Mutations in a nanobody designed against tropinone reductase

Target, a flowering-plant tropinone reductase or possibly one domain of it: MAKEESSNPKSRWSLTGMTALVTGGTRGIGHAIVEELATLGATVYTCSRNEAELNRCLQGWAAKGFSVSGSVCDASSRPQREQLFDKVSSLFNGKLNILVSYPLICTLCIGFYTLGMHL

Starting nanobody: QVQLQESGGGLVQAGGSLRLSCAASGFTFSSATMTWYRQAPGKEREFVAAILYTGLALHADSVKGRFTISRDNAKNTVYLQMNSLKPEDTAVYYCAAFVMDYYGRRDYWGQGTQVTVSS

Folding the sequences together gives this model.
């Protein structure tokens, strides 16, 4: 198999070097957000309550070469949210650039960059 | 210049084991997702396993429990330990890396290594 080069995906909009946490990223709007951020070059961490669904999504994203990882987390549980945020903060060396929390959780005490949230 | 070199393929009896290696260079290995695919004659290339930037390993259902992906970031090498091999595992196995550079995303594939499992 010879080397293969993909077409340039989005030269005007790049999130290379940016880090993101998307809660509930395995379906619906959350899934679309994960894919868009990763397509633009962001390193994304996500979560889901459903382990089988999460593993399926992670496998699909890995097969596409997206930089996405994740863990099982019930984002409606405050202790689990706090554990998730601590893990992700440590993973990203204290630098989380983008936070997308869905469904609505009490806003967003962290300033964050939200490319698609103002549509 | 990105290079991926697979090794460790060969002929093995059913029930046997092989360990594939993929030596990588030309990109930041420790932040990349590394993936193994395989392609049998007359079939589409299929996902086998991936190891994510967090170290999380994902395996296709058809190989779960028998194959184990791992990485050694110090050696820039990804491995696929294949145990309990079956004739249906016969294929060319490809190492892949998906790398973001300033021109966008690039998909890199090794040349492949043949695995043949005899009954």
């Amino acid at each position: 198999m010879a080397k293969e080069e993909s077409s340039n995906p989005k030269s005007r909009w790049s999130l290379t070097g940016m880090t993101a946490l998307v809660t509930g990223g395995t379906r619906g709007i959350g899934h679309a957000i994960v894919e868009e951020l990763a397509t633009l070059g962001a390193t994304v961490y996500t979560c889901s309550r459903n382990e089988a669904e999460l593993n399926r999504c992670l496998q699909g994203w890995a097969a596409k070469g997206f930089s996405v990882s994740g863990s099982v987390c019930d984002a409606s549980s405050r202790p689990q949210r706090e554990q998730l945020f601590d893990k992700v903060s440590s993973l990203f060396n204290g630098k989380l650039n983008i936070l997308v929390s869905y469904p609505l959780i009490c806003t967003l005490c962290i300033g964050f960059y939200t490319l698609g949230m103002h549509l | 210049q990105v290079q991926l070199q697979e090794s460790g393929g060969g002929l093995v009896q059913a029930g046997g084991s092989l360990r594939l290696s993929c030596a990588a260079s030309g990109f930041t290995f420790s932040s990349a997702t590394m993936t193994w695919y395989r392609q049998a004659p007359g079939k589409e290339r299929e996902f086998v396993a991936a190891i994510l930037y967090t170290g999380l390993a994902l395996h296709a259902d058809s190989v779960k429990g028998r194959f184990t992906i791992s990485r050694d970031n110090a050696k820039n090498t990804v491995y696929l330990q294949m145990n309990s091999l079956k004739p249906e595992d016969t294929a060319v196995y490809y190492c892949a890396a998906f790398v973001m550079d300033y021109y966008g995303r690039r998909d890199y594939w090794g040349q492949g290594t043949q695995v043949t499992v005899s009954s």

The site spans a target helix running through Leu58, Gln59, Ala63 and Lys64, loops at Gly41 and Gly65, and strands carrying Thr43, Val68 and Ser69. The starting binder rests its framework residues Tyr37 and Phe47 on the helix, lays CDR2 mainly along the strands, and reaches the loops with CDR3. Residues are numbered sequentially along each chain, not by an antibody scheme.

All structures and binding effects described here are computed, not measured. Each design is compared with the parent sequence, meaning the best design up to that point, and its mutations are kept only where stated.

What is the binding consequence of making Y53R and M100Y together?

Prediction: Enhanced binding. In CDR2, Tyr53 lies against target Thr43, Val68 and Ser69 and hydrogen-bonds to the Val44 backbone, whereas Arg53 bonds to Thr43 and the Gly41 backbone. In CDR3, Tyr100 keeps the methionine's contact with target Gly41 and also reaches Thr16. Among other shifts, binder Asp61 gains a hydrogen bond to target Gln59, while binder Phe47 loses touch with it. A long hydrogen-bond donor and a broad ring may both suit the exposed backbone around Gly41, though neither can be credited alone. Both enter the parent sequence.

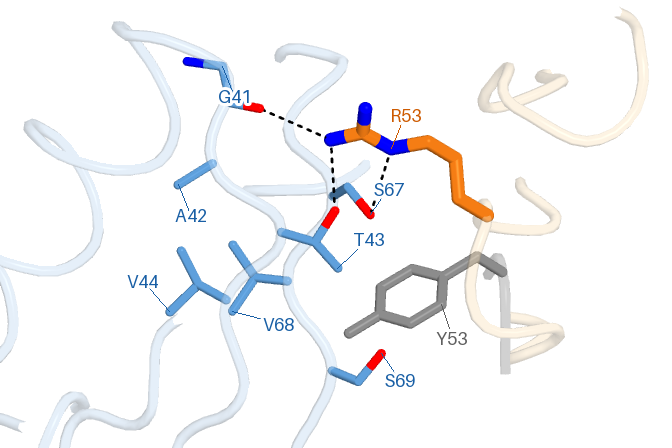
Y53R near target Gly41, Thr43, Val44 and Ser69, with the old side chain in gray, the new one in orange and target residues in blue. In every panel, a dashed line is a polar contact in that particular model; the text follows the consensus of the predictions, so the two can differ.

Is binding expected to be tighter or looser after Y100N?

Prediction: Much looser. Tyr100 lies against target Thr16 and Gly41, but with asparagine there the binder cannot be placed reliably on the target. A small amide probably cannot cover these loops as the ring does.

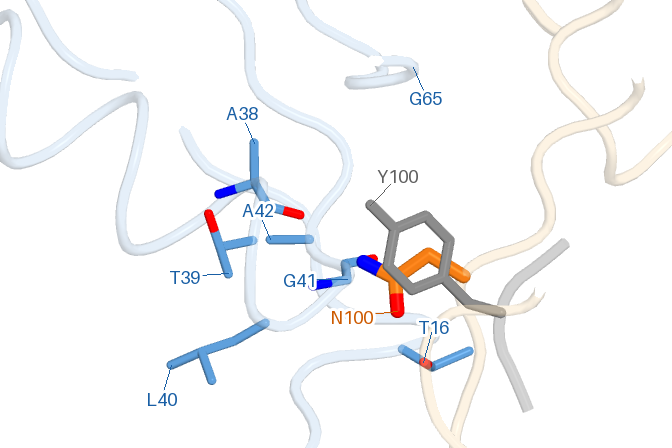
Y100N laid onto the parent's pose, near target Thr16, Ala38 and Gly41.

How does the F98N design compare with the parent sequence?

Prediction: It probably underperforms the parent. Phe98 in CDR3 rests on target Gly65, and the asparagine design has no dependable bound arrangement. Glycine leaves the backbone open to a flat ring, a fit that a short polar side chain is unlikely to reproduce.

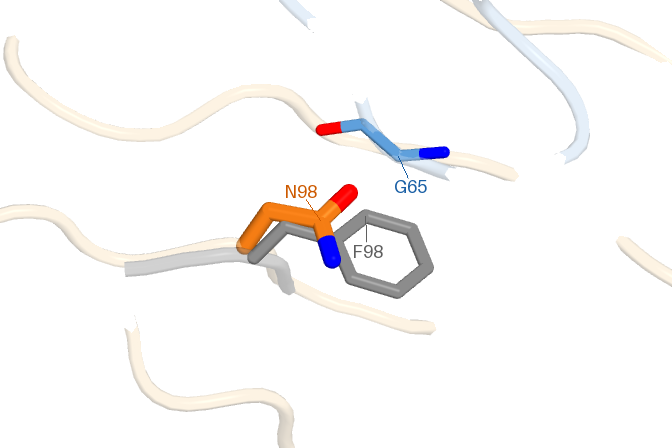
F98N superimposed on the parent's pose, beside target Gly65.

Does L52T help, hurt or make no difference?

Prediction: It hurts badly. Leu52 in CDR2 contacts target Ser67, just ahead of a strand, and with threonine the binder's position becomes uncertain. Threonine is shorter, more polar and branched next to the backbone, so it may leave that space poorly filled.

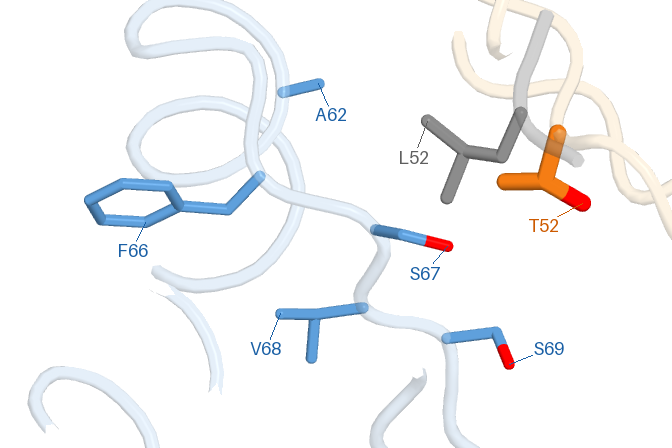
L52T with target Ala62 and Phe66 through Ser69.

Would R105Y be predicted to mature affinity?

Prediction: No, it erodes affinity sharply. Arg105 in CDR3 hydrogen-bonds to the backbone of target Lys64 and Gly65, where the helix ends. The tyrosine design yields no trustworthy complex. Helix ends of this kind expose carbonyl oxygens, which plausibly favor arginine's positive charge and spread of donors over a lone hydroxyl.

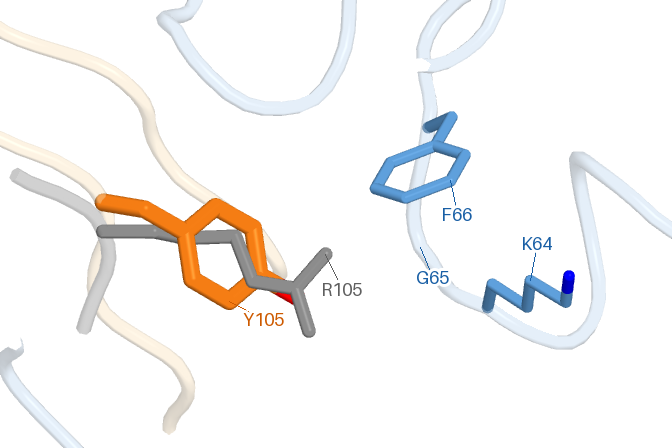
R105Y laid onto the parent's pose, near target Lys64, Gly65 and Phe66.

What does R105N, at the same position, mean for binding?

Prediction: Greatly reduced binding. No convincing placement emerges to compare with the arginine's hold on target Lys64 and Gly65. Asparagine can donate hydrogen bonds too, but it is uncharged and may be too short to reach that backbone.

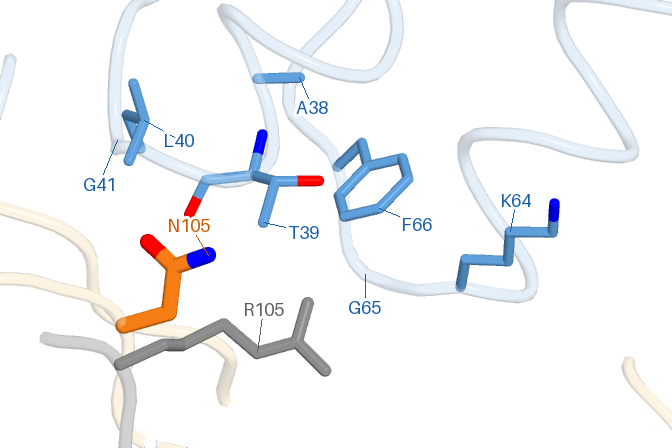
R105N on the parent's pose, with target Ala38 through Gly41 and Lys64 through Phe66.

Tighter or looser in the model after L52N and F98Q together?

Prediction: Far looser. The parent sets Leu52 against target Ser67 and Phe98 against Gly65, and with amides at both positions the binding mode is unresolved. The damage cannot be divided between the mutations, but it agrees with the earlier polar replacements at each position.

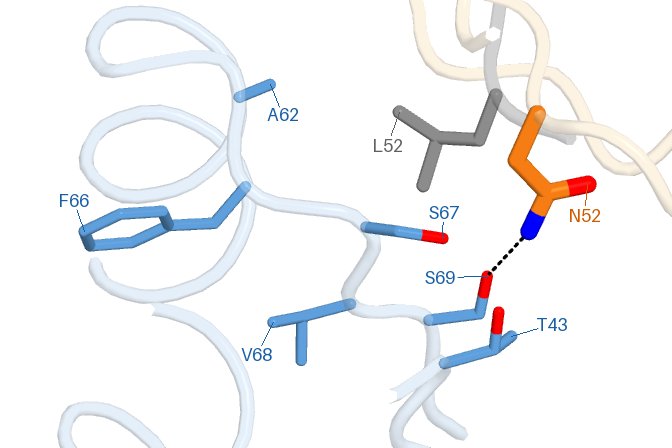
L52N with target Thr43, Ala62, Ser67 and Ser69.

How does a design with D101E and R105K fare against the parent sequence?

Prediction: It probably falls far short. Asp101 in CDR3 only grazes target Ser14 and Thr16, while Arg105 bonds to the Lys64 and Gly65 backbone. Both charges are preserved, yet the design finds no reliable fit. Lysine may bridge neighboring carbonyls less well than arginine, although the longer glutamate could also contribute.

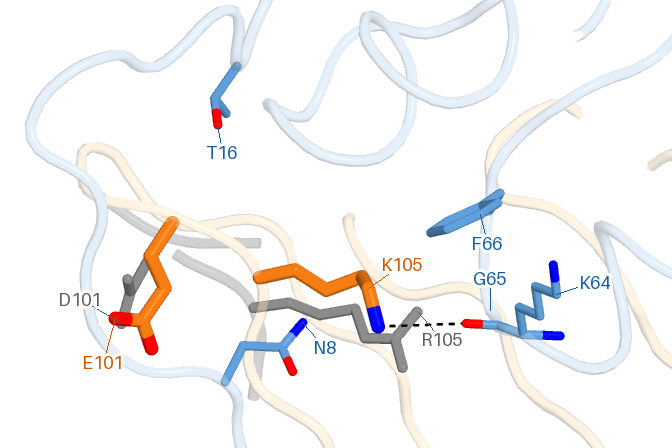
R105K and D101E with target Asn8, Thr16, Lys64 and Gly65.

Is R105P helpful, harmful or neutral?

Prediction: Very harmful. Proline has no donor to offer the backbone of target Lys64 and Gly65, and it may also bend CDR3. The complex is again poorly defined, as with the other replacements of Arg105, which suggests that arginine's reach and bonding geometry both matter.

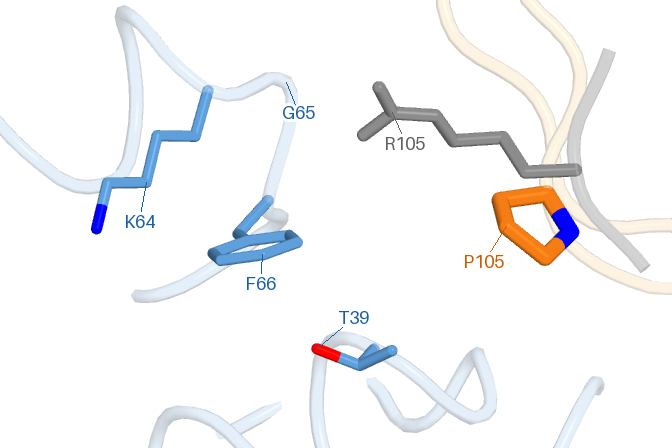
R105P overlaid on the parent's pose, near target Thr39, Lys64 and Gly65.

Would A57P count as an affinity-maturing mutation in the model?

Prediction: Yes, it matures affinity. Neither alanine nor proline at this CDR2 position makes lasting contact with the target, so the effect appears indirect. Binder Leu52 shifts from target Ser67 to Ser69, binder Arg53 adds a hydrogen bond to the Ala42 backbone, and binder Arg106 meets Glu4. Proline restricts backbone motion and may steady the loop in a useful shape. A57P joins the parent sequence.

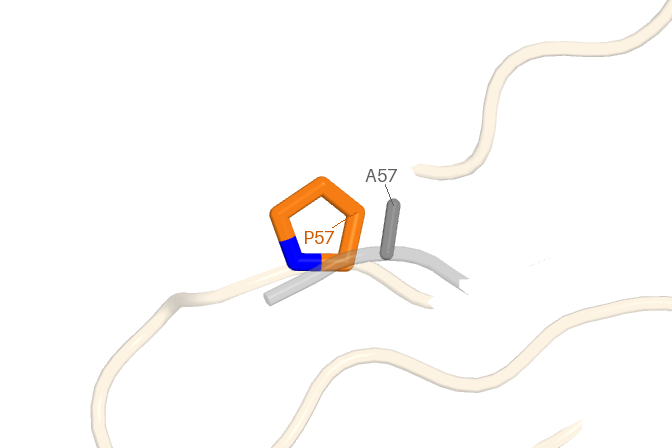
A57P, with no target residue close enough to be drawn.

What is the consequence of the binder mutation L58Y?

Prediction: Reduced binding. The binder's Leu58, in CDR2, touches the target's own Leu58 on the helix. Tyrosine keeps that contact, reaches target Ala62 and hydrogen-bonds to the Val68 backbone. However, binder Tyr37 no longer presses against target Ala63, binder Leu52 leaves Ser69, and binder Asp61 loses its bond to Gln59. The bulky ring seems to gain its contacts at its neighbors' expense.

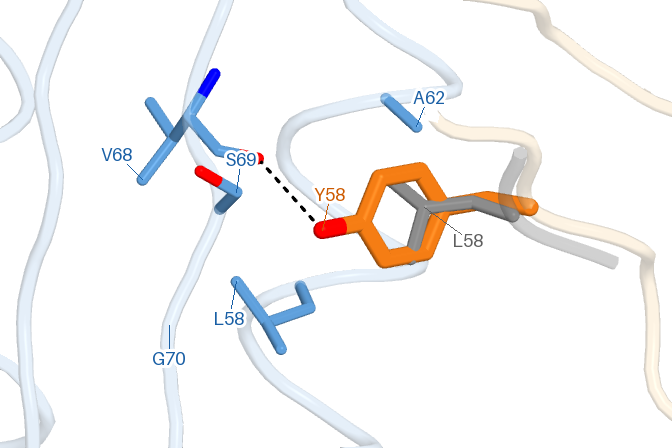
L58Y with target Leu58, Ala62, Val68 and Ser69.

Should we expect tighter or looser binding after D107N?

Prediction: Much looser. Asp107 in CDR3 lies against target Glu5, pairs with it backbone to backbone, and hydrogen-bonds to Ser7. Asparagine is nearly the same size, yet the design settles into no clear position. Swapping the carboxylate for an amide may weaken the bond to Ser7 and unsettle the pairing beside it.

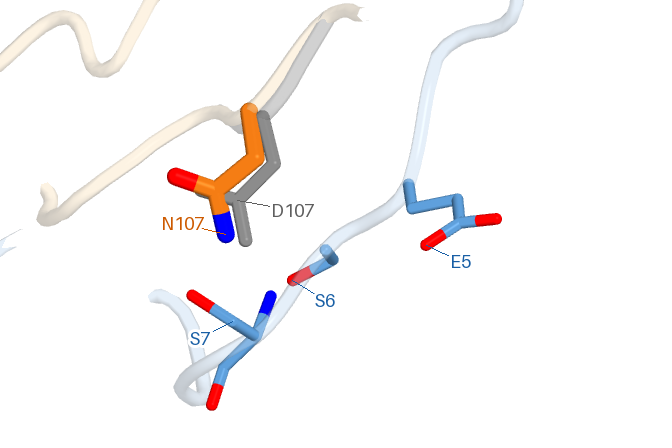
D107N laid onto the parent's pose, beside target Glu5, Ser6 and Ser7.

How does the binder with D101I and Y103I compare with the parent sequence?

Prediction: It probably underperforms by a wide margin. In CDR3, Ile101 keeps the backbone hydrogen bond that Asp101 now makes to target Thr16. Tyr103 only brushes target Lys10 and Ser11, Ile103 only brushes Ser14, and the backbone of binder Tyr102 gains a bond to Ser14. These contacts do not explain the loss, and neither mutation can be singled out.

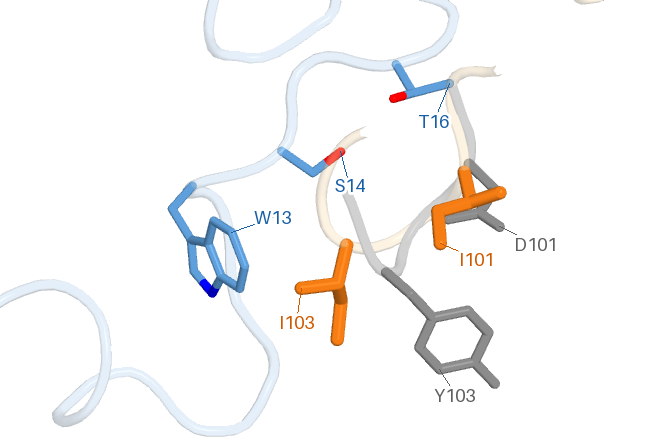
D101I and Y103I with target Trp13, Ser14 and Thr16.

Does L58I help the binder, hurt it or leave it unchanged?

Prediction: It helps greatly. Where the parent's leucine touches only target Leu58, isoleucine nestles against Leu58, Gln59 and Ala62, with no contacts lost elsewhere. Moving the branch closer to the backbone appears to match the helix surface better without adding bulk. L58I is carried into the parent sequence.

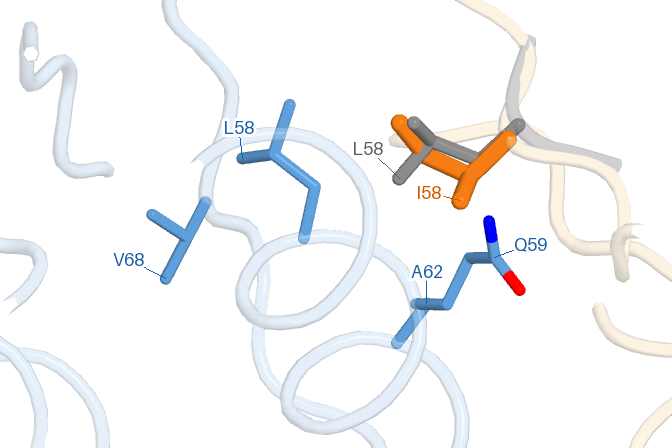
L58I with target Leu58, Gln59, Ala62 and Val68.

Would I58E be expected to mature affinity?

Prediction: No, it erodes affinity severely. Glutamate still touches target Leu58 and Ala62 but misses Gln59. Binder Leu52 also leaves target Ser69, and binder Tyr100 trades its hydrogen bond to the Ala38 backbone for one to the Gly65 backbone. Holding a charge against leucine and alanine is probably costly, since they cannot replace the water it gives up.

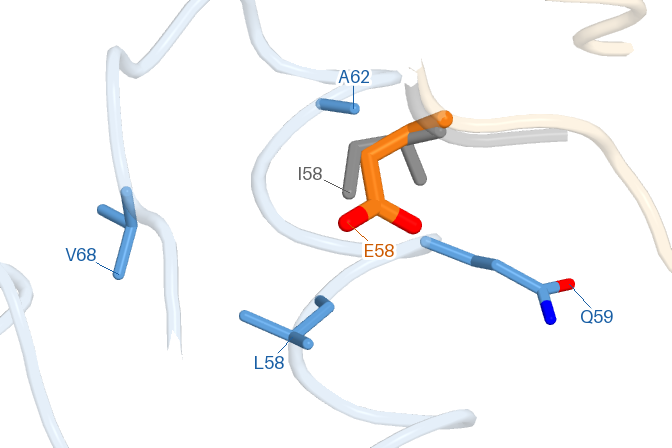
I58E with target Leu58, Gln59, Ala62 and Val68.

What does Y100L do to binding?

Prediction: Strongly reduced binding. Leucine keeps the contact with target Gly41 but cannot make the tyrosine's hydrogen bond to the Ala38 backbone. Taken with Y100N, this suggests that neither a nonpolar nor a small polar side chain is enough, and that the position benefits from a ring with a hydroxyl at its tip.

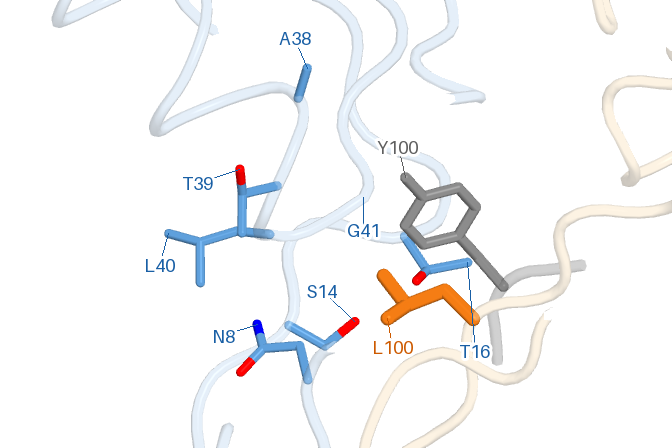
Y100L with target Thr16, Ala38, Thr39 and Gly41.

Which design is best overall?

The design carrying Y53R, A57P, L58I and M100Y is predicted to bind far better than the starting nanobody, and its interface is modelled with confidence.

Its sequence: QVQLQESGGGLVQAGGSLRLSCAASGFTFSSATMTWYRQAPGKEREFVAAILRTGLPIHADSVKGRFTISRDNAKNTVYLQMNSLKPEDTAVYYCAAFVYDYYGRRDYWGQGTQVTVSS

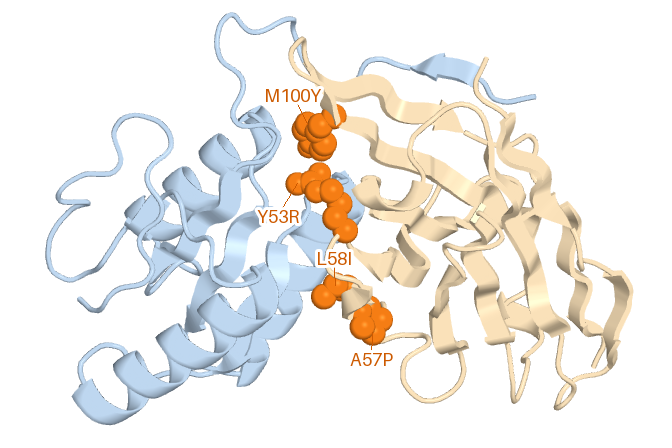
The whole final complex, with the target in pale blue, the binder in pale orange and the side chains changed by Y53R, A57P, L58I and M100Y as orange spheres.

What does this target want from a binder?

On the helix, the predictions favor a compact nonpolar side chain at binder position 58, with isoleucine the best of those tried, supported by framework Tyr37, Phe47 and Asp61. Elsewhere in CDR2 they favor Leu52 against target Ser67 through Ser69, and Pro57, probably for loop shape.

Exposed target backbone appears to call for rings and long hydrogen-bond donors. Binder Phe98 and Tyr100 cover target Gly65 and Gly41 respectively, Tyr100 bonds to Ala38, and binder Arg105 holds the helix end at Lys64. Binder Arg53 bonds to target Gly41 through Thr43, though it is never tested alone. Along the target's N-terminal strand, the predictions favor keeping binder Asp107.

They argue against polar replacements at binder positions 52 and 98, a bulky ring or negative charge at 58, smaller side chains at 100, and paired isoleucines at 101 and 103. Even mild-looking mutations, such as D107N or D101E with R105K, are predicted to cost a great deal.